Client: A glutamate on one helix of my target, an HMA domain-containing protein from Alphaproteobacteria, is cradled by the backbone of a nanobody loop.

The target sequence is: METSTIRIAIRGLNEPWDASRIPAVLEEIGDALREEADISARLTADSMTIAIDVATDRLPDAATLLRDLGLI

The starting nanobody is: DVQLVESGGGLVQAGGSLRLSCAASGFTFSEAIMYWGRQAPGKGREWVSFIGKFGFIKAYASSVKGRFTISRDNAKNTLYLQMNNLKPEDTALYYCAKRAPGGGPSGPYSWGQGTQVTVSS

The two are predicted to dock like this:
């Protein structure tokens, strides 16, 4: 299965979250993708970026939702 | 059974503010994505706002962005919508909602009876 990655700079988020909150933010993004777009994603983060891996054929729908959430 | 009870609506002049509340019971509120929607007379339902279970991720319809703020208090099982700079086109029945389990993006919502907001010019 082919996958694509959307990367979000943590520093570029409208509300800068400290590192302790990032796991909760990932969980909310995953919940939204699953409930609003029926997209399964693998979400990871380091100190600078959030990486969201989705099936390539779901990328347009994932990007649309993430834009609506103000994350991209 | 899911119960959602909205309050805080009323008559307000254009430019004014209202704060809506939604009291939730019958499900684990702190685990649910919550929504506000509205329905103007003679129109279909329109989504207004969305909030993640921890309150970090929020989204708004373009028509209300910058004027409305969604929030939640998981200790009180309550969802809020702060509405500022209200316009006559915001006149509608406002309701809170959650998705039914297993419904997905096209699945059904559970929603309340709503609270009327009327904005006079």
């Amino acid at each position: 299965m082919e996958t694509s990655t959307i990367r979000i700079a943590i520093r570029g988020l409208n509300e800068p979250w400290d590192a302790s909150r990032i796991p909760a933010v990932l969980e909310e993004i995953g919940d939204a993708l699953r409930e609003e777009a029926d997209i399964s994603a693998r979400l990871t983060a380091d100190s600078m970026t959030i990486a969201i891996d989705v099936a390539t054929d779901r990328l347009p729908d994932a990007a649309t939702l993430l834009r609506d959430l103000g994350l991209i | 059974d899911v119960q959602l009870v909205e309050s805080g609506g009323g008559l307000v002049q254009a430019g004014g503010s209202l704060r809506l509340s939604c009291a939730a019971s019958g499900f684990t509120f702190s685990e649910a994505i919550m929504y506000w929607g509205r329905q103007a007379p003679g129109k279909g339902r329109e989504w207004v706002s969305f909030i993640g279970k921890f309150g970090f991720i929020k989204a708004y319809a373009s028509s209300v962005k910058g004027r409305f703020t969604i929030s939640r208090d998981n200790a009180k099982n309550t969802l809020y919508l702060q509405m500022n700079n209200l316009k006559p086109e915001d006149t509608a029945l406002y309701y809170c909602a959650k998705r039914a389990p297993g419904g997905g993006p096209s699945g059904p919502y559970s929603w309340g009876q709503g609270t009327q907001v009327t904005v006079s010019s």

How do they fit together?

Consultant: Every structure and binding outcome here is a computed prediction, with no measurement behind it. Numbering is sequential along each chain, not by an antibody scheme. Your glutamate, target E28, hydrogen-bonds to the backbone of binder F54, G55, F56 and I57 in CDR2. Nearby, the target offers hydrophobic W17, A24, V25, I29, L69 and L71, and acidic E27, D31, E35 and E36.

Client: What does F54R do in the binder's CDR2?

Consultant: The modelled interaction gets weaker. F54 lies against target A24, E27 and E28. Arginine keeps the backbone bond but trades that packing for a salt bridge to E27, while binder K53 turns from E27 to target E35. The new charge pair apparently cannot repay the loss of the ring.

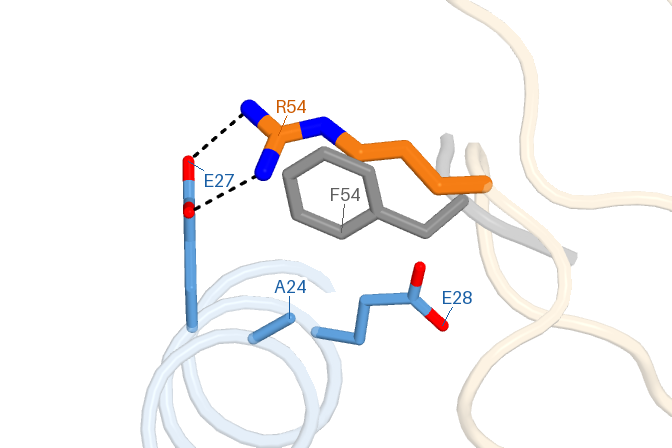
F54R beside target A24, E27 and E28, with the old side chain gray, the new one orange and target residues blue. Only one of the repeated predictions is pictured each time, with dashes for its possible hydrogen bonds; the text follows the consensus of the predictions, so the two can differ.

Client: And G52Y, in the same loop?

Consultant: This also weakens the modelled interaction. Glycine only grazes target E28, whereas tyrosine rests on E28 and A32 and hydrogen-bonds to E36. However, the pose shifts: binder Y35 loses its own bond to E36, and binder I33 and F50 leave target D31 and A32, respectively. There may be too little room for the ring.

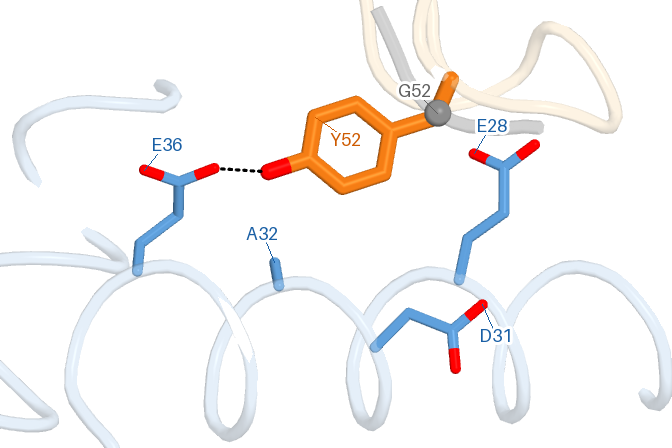
G52Y with target E28, D31, A32 and E36.

Client: What about A59W, further along CDR2?

Consultant: The modelled interaction gets stronger, so this mutant becomes the working design. Alanine touches only target L69, while tryptophan spans D68 and L69. Its broad ring probably covers more of that helix, outweighing the contacts lost between binder F50 and target A32, and binder P105 and target D38.

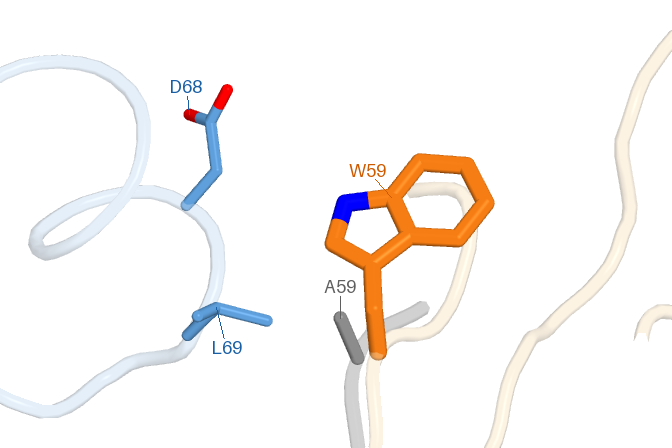
A59W with target D68 and L69.

Client: With W59 in place, how does I57F fare?

Consultant: The modelled interaction becomes much weaker. This CDR2 isoleucine nestles among target E28, I29, L69 and L71. Phenylalanine reaches V25 but gives up L69, and binder W59 loses L69 too. Both side chains are hydrophobic, so shape seems to matter, with the branched one fitting better than a flat ring.

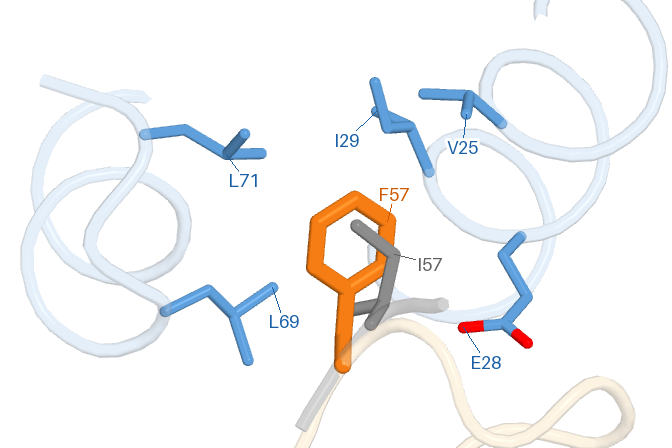
I57F among target V25, E28, I29, L69 and L71.

Client: What happens with F54K?

Consultant: Lysine weakens the modelled interaction. The backbone bond to target E28 survives, but the ring's packing against A24, E27 and E28 disappears, and binder K53 again swaps target E27 for E35. Even beside these acids, a positive charge looks like a poor exchange for an aromatic surface.

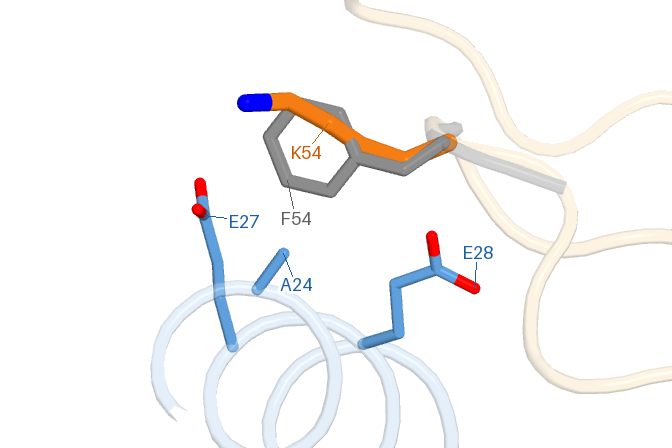
F54K with target A24, E27 and E28.

Client: And Y109F, over in CDR3?

Consultant: It strengthens the modelled interaction, making the working design A59W+Y109F. Neither residue has a lasting contact with the target. Elsewhere, binder P105 gains contact with target E35, A37 and D38, while binder R99 stops packing against E35. Removing the hydroxyl may let the loop settle differently, but no direct contact explains the gain.

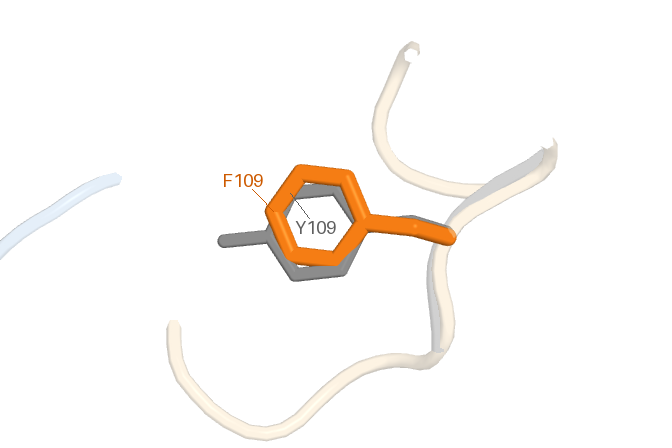
Y109F, with no target residue near enough to be drawn.

Client: Back in CDR2, what does F56R give?

Consultant: A much weaker modelled interaction. F56 sits against target W17, R21, A24, V25 and E28. Arginine loses W17 and A24 and brings its positive charge close to target R21. Repulsion and poorer hydrophobic cover probably both contribute.

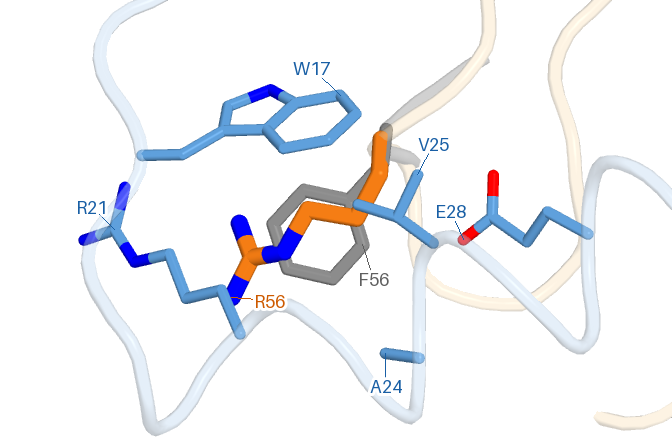
F56R with target W17, R21, A24, V25 and E28.

Client: How about F56G?

Consultant: The modelled interaction is far weaker, and the binder cannot be placed reliably. Glycine leaves no side chain for the patch around target W17 and V25. It may also loosen the stretch of backbone that holds E28.

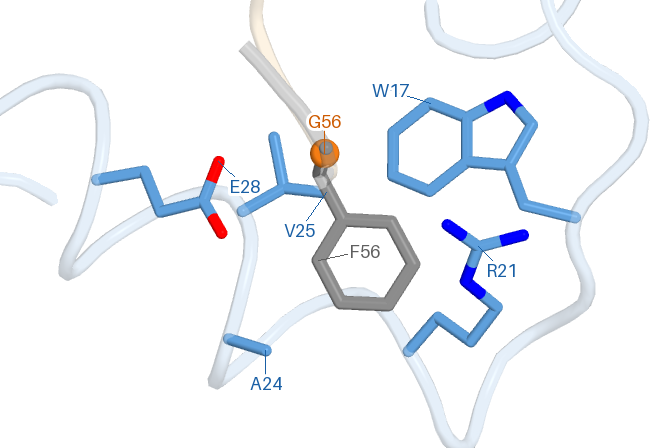
F56G with target W17, R21, A24, V25 and E28.

Client: What does I33H do in CDR1?

Consultant: It greatly weakens the modelled interaction. Isoleucine leans on target D31 and E35, whereas histidine only brushes them and E28. Binder P105 also loses target E35 and D38. Acidic residues have carbon atoms to pack against, and isoleucine seems to use them better than a polar ring does.

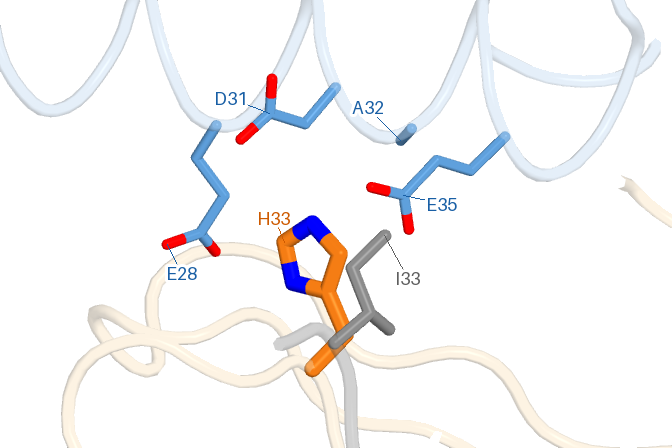
I33H with target E28, D31, A32 and E35.

Client: And the F54L mutant?

Consultant: Here the modelled interaction gets much weaker. Leucine retains target A24 and E28 but misses E27, and binder K53 loses its salt bridge to E27 while gaining one to target E35. Being hydrophobic appears insufficient here. The ring may both cover E27 and help position K53.

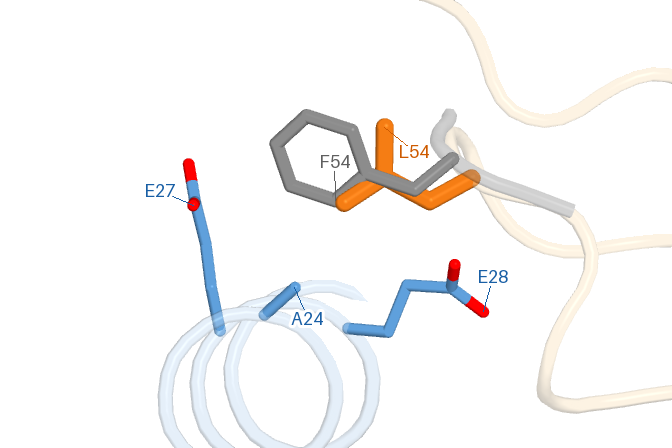
F54L with target A24, E27 and E28.

Client: What about the same substitution nearby, F56L?

Consultant: That makes the modelled interaction stronger, and the working design becomes F56L+A59W+Y109F. Leucine keeps target W17, A24, V25 and E28 and lets go of R21. Binder I57 gains contact with W17, though binder P105 loses target A37. The smaller side chain may fit the hydrophobic patch more neatly and leave room for its neighbour.

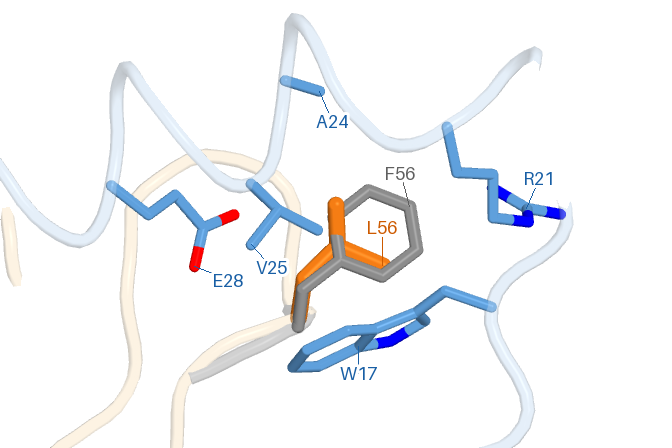
F56L with target W17, R21, A24, V25 and E28.

Client: From there, how does L56W compare?

Consultant: The modelled interaction weakens. Tryptophan still meets target A24, V25 and E28, but touches R21 in place of W17. Its bulk seems to sit less well on this patch, so leucine stays.

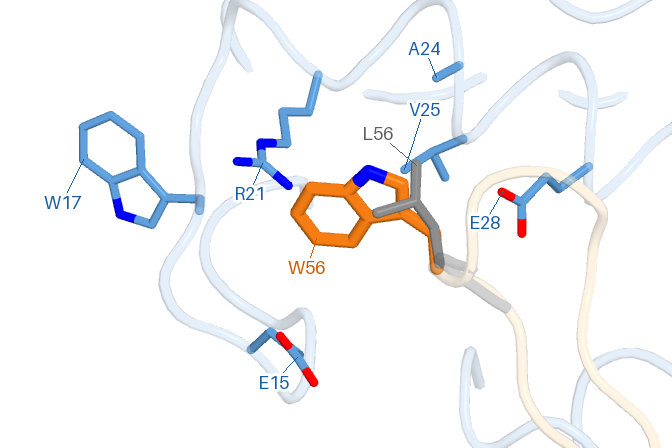
L56W with target E15, W17, R21, A24, V25 and E28.

Client: What comes of F54S?

Consultant: Serine leaves the modelled interaction far weaker. No dependable pose emerges, so its contacts are unknown. A small polar group presumably cannot replace the ring across target A24, E27 and E28.

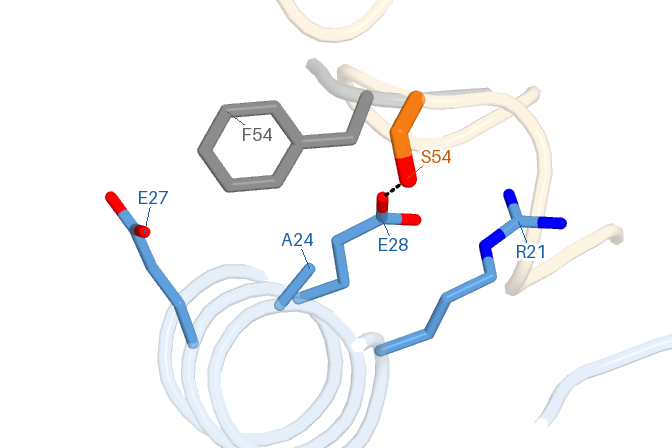
F54S with target R21, A24, E27 and E28.

Client: And W59L?

Consultant: The modelled interaction is weaker than the working design's. Leucine touches target D68 and L69, as tryptophan does. Elsewhere, binder R99 loses a hydrogen bond to the backbone of target E35, and binder P105 regains target A37. The unchanged partners at position 59 explain little, though tryptophan plausibly covers them more fully.

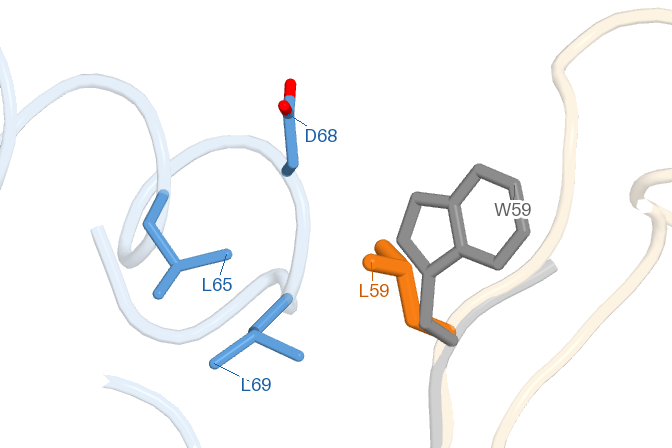
W59L with target L65, D68 and L69.

Client: How does G52K turn out?

Consultant: It weakens the modelled interaction sharply. Glycine sits just within reach of target E28, and with lysine there is no trustworthy pose. Despite the acids nearby, this and G52Y suggest that the position lacks space for a large side chain.

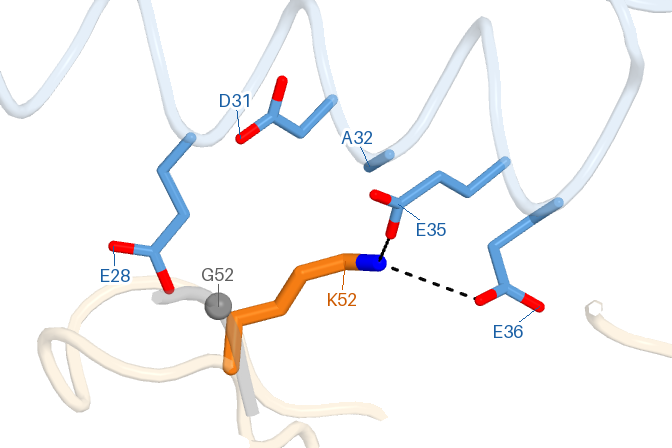
G52K with target E28, D31, A32, E35 and E36.

Client: What does I33H do now that the binder carries L56?

Consultant: Once again the modelled interaction gets much weaker. This time the binder finds no convincing placement. Losing isoleucine's fit against target D31 and E35 seems costly with either residue at binder position 56.

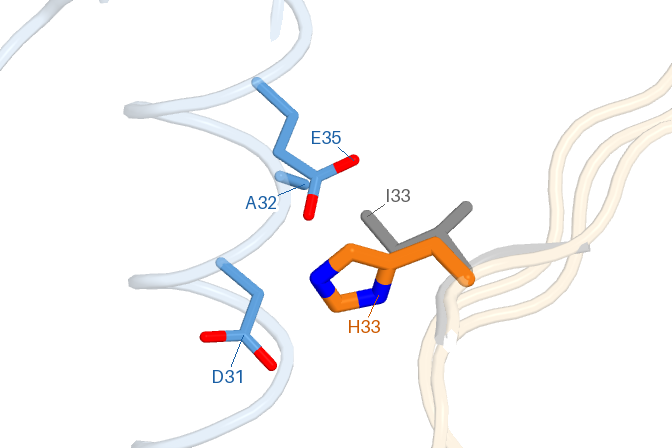
I33H laid onto the earlier design's pose, with target D31, A32 and E35.

Client: What about L56N?

Consultant: The modelled interaction becomes far weaker. Asparagine replaces leucine's packing with hydrogen bonds to target R21 and E28 and a backbone bond to W17. The pose shifts, moving binder I33 from target D31 and E35 to L69 and breaking the bond between binder Y35 and target E36. New polar bonds apparently do not make up for lost hydrophobic contact.

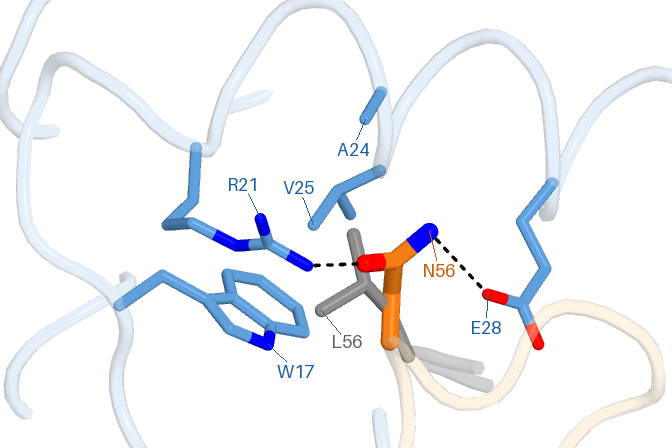
L56N with target W17, R21, A24, V25 and E28.

Client: And F54D?

Consultant: Aspartate makes the modelled interaction much weaker. The backbone bond remains, but the ring's packing is gone and a negative charge sits beside target E28, probably repelling it. Binder K53 also loses its salt bridge to target D31, and binder L56 loses target W17.

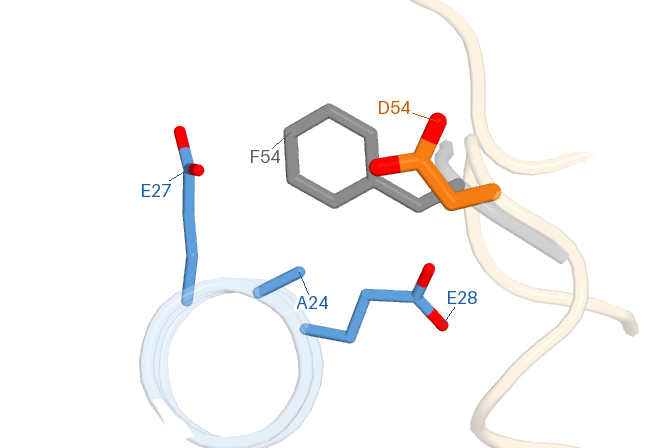
F54D with target A24, E27 and E28.

Client: What happens next door with K53Y?

Consultant: The modelled interaction weakens greatly. Binder K53 rests on target E27 and forms salt bridges with E27 and D31, while the tyrosine mutant has no reliable pose. Losing the positive charge between those acids is the likely cause, although the ring's bulk could contribute.

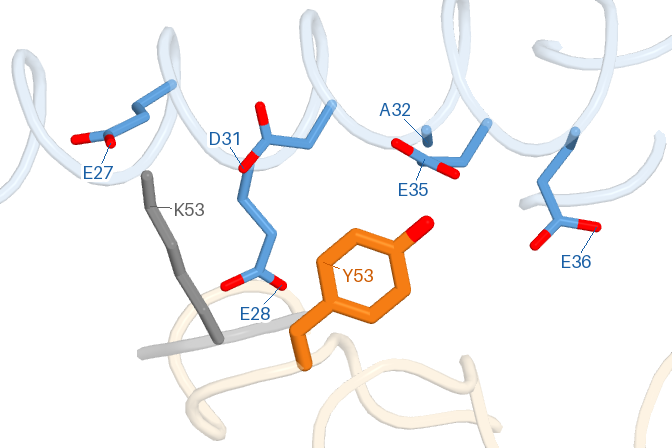
K53Y with target E27, E28, D31, A32, E35 and E36.

Client: Which design comes out best overall?

Consultant: F56L+A59W+Y109F. Its modelled interaction is much stronger than the starting nanobody's, and its interface is predicted with confidence.

Its sequence is: DVQLVESGGGLVQAGGSLRLSCAASGFTFSEAIMYWGRQAPGKGREWVSFIGKFGLIKWYASSVKGRFTISRDNAKNTLYLQMNNLKPEDTALYYCAKRAPGGGPSGPFSWGQGTQVTVSS

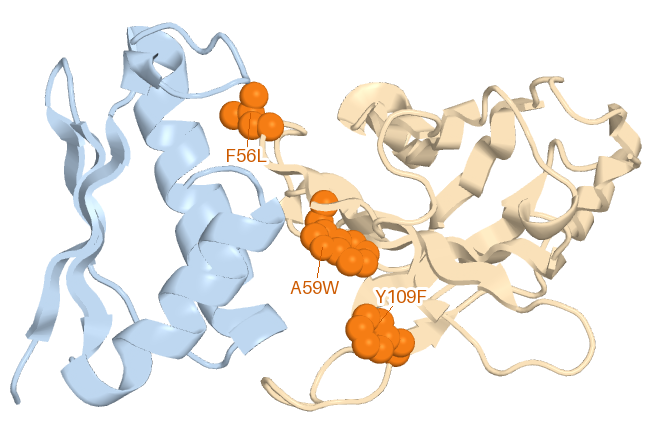
The whole final complex, with the target pale blue, the binder pale orange and side chains that differ from the start as orange spheres.

Client: So what does this target want from a binder?

Consultant: The predictions favor a CDR2 backbone that holds target E28, surrounded by hydrophobic side chains of particular shapes. That means an aromatic F54 across target A24 and E27, a medium-sized L56 against W17 and V25, a branched I57 among I29, L69 and L71, and a broad W59 over D68 and L69.

Along the acidic face, they favor a positive binder K53 between target E27 and D31, and a nonpolar binder I33 against target D31 and E35. Binder Y35, F50 and R99 all meet target E36, though no substitution tests them. Binder F109 is preferred over tyrosine, apparently indirectly.

In the binder, the predictions argue against large side chains at 52, replacing the ring at 54, and glycine, polar or oversized residues at 56. They also disfavor placing like charges beside target R21 or E28, and giving up close packing to gain a hydrogen bond or salt bridge.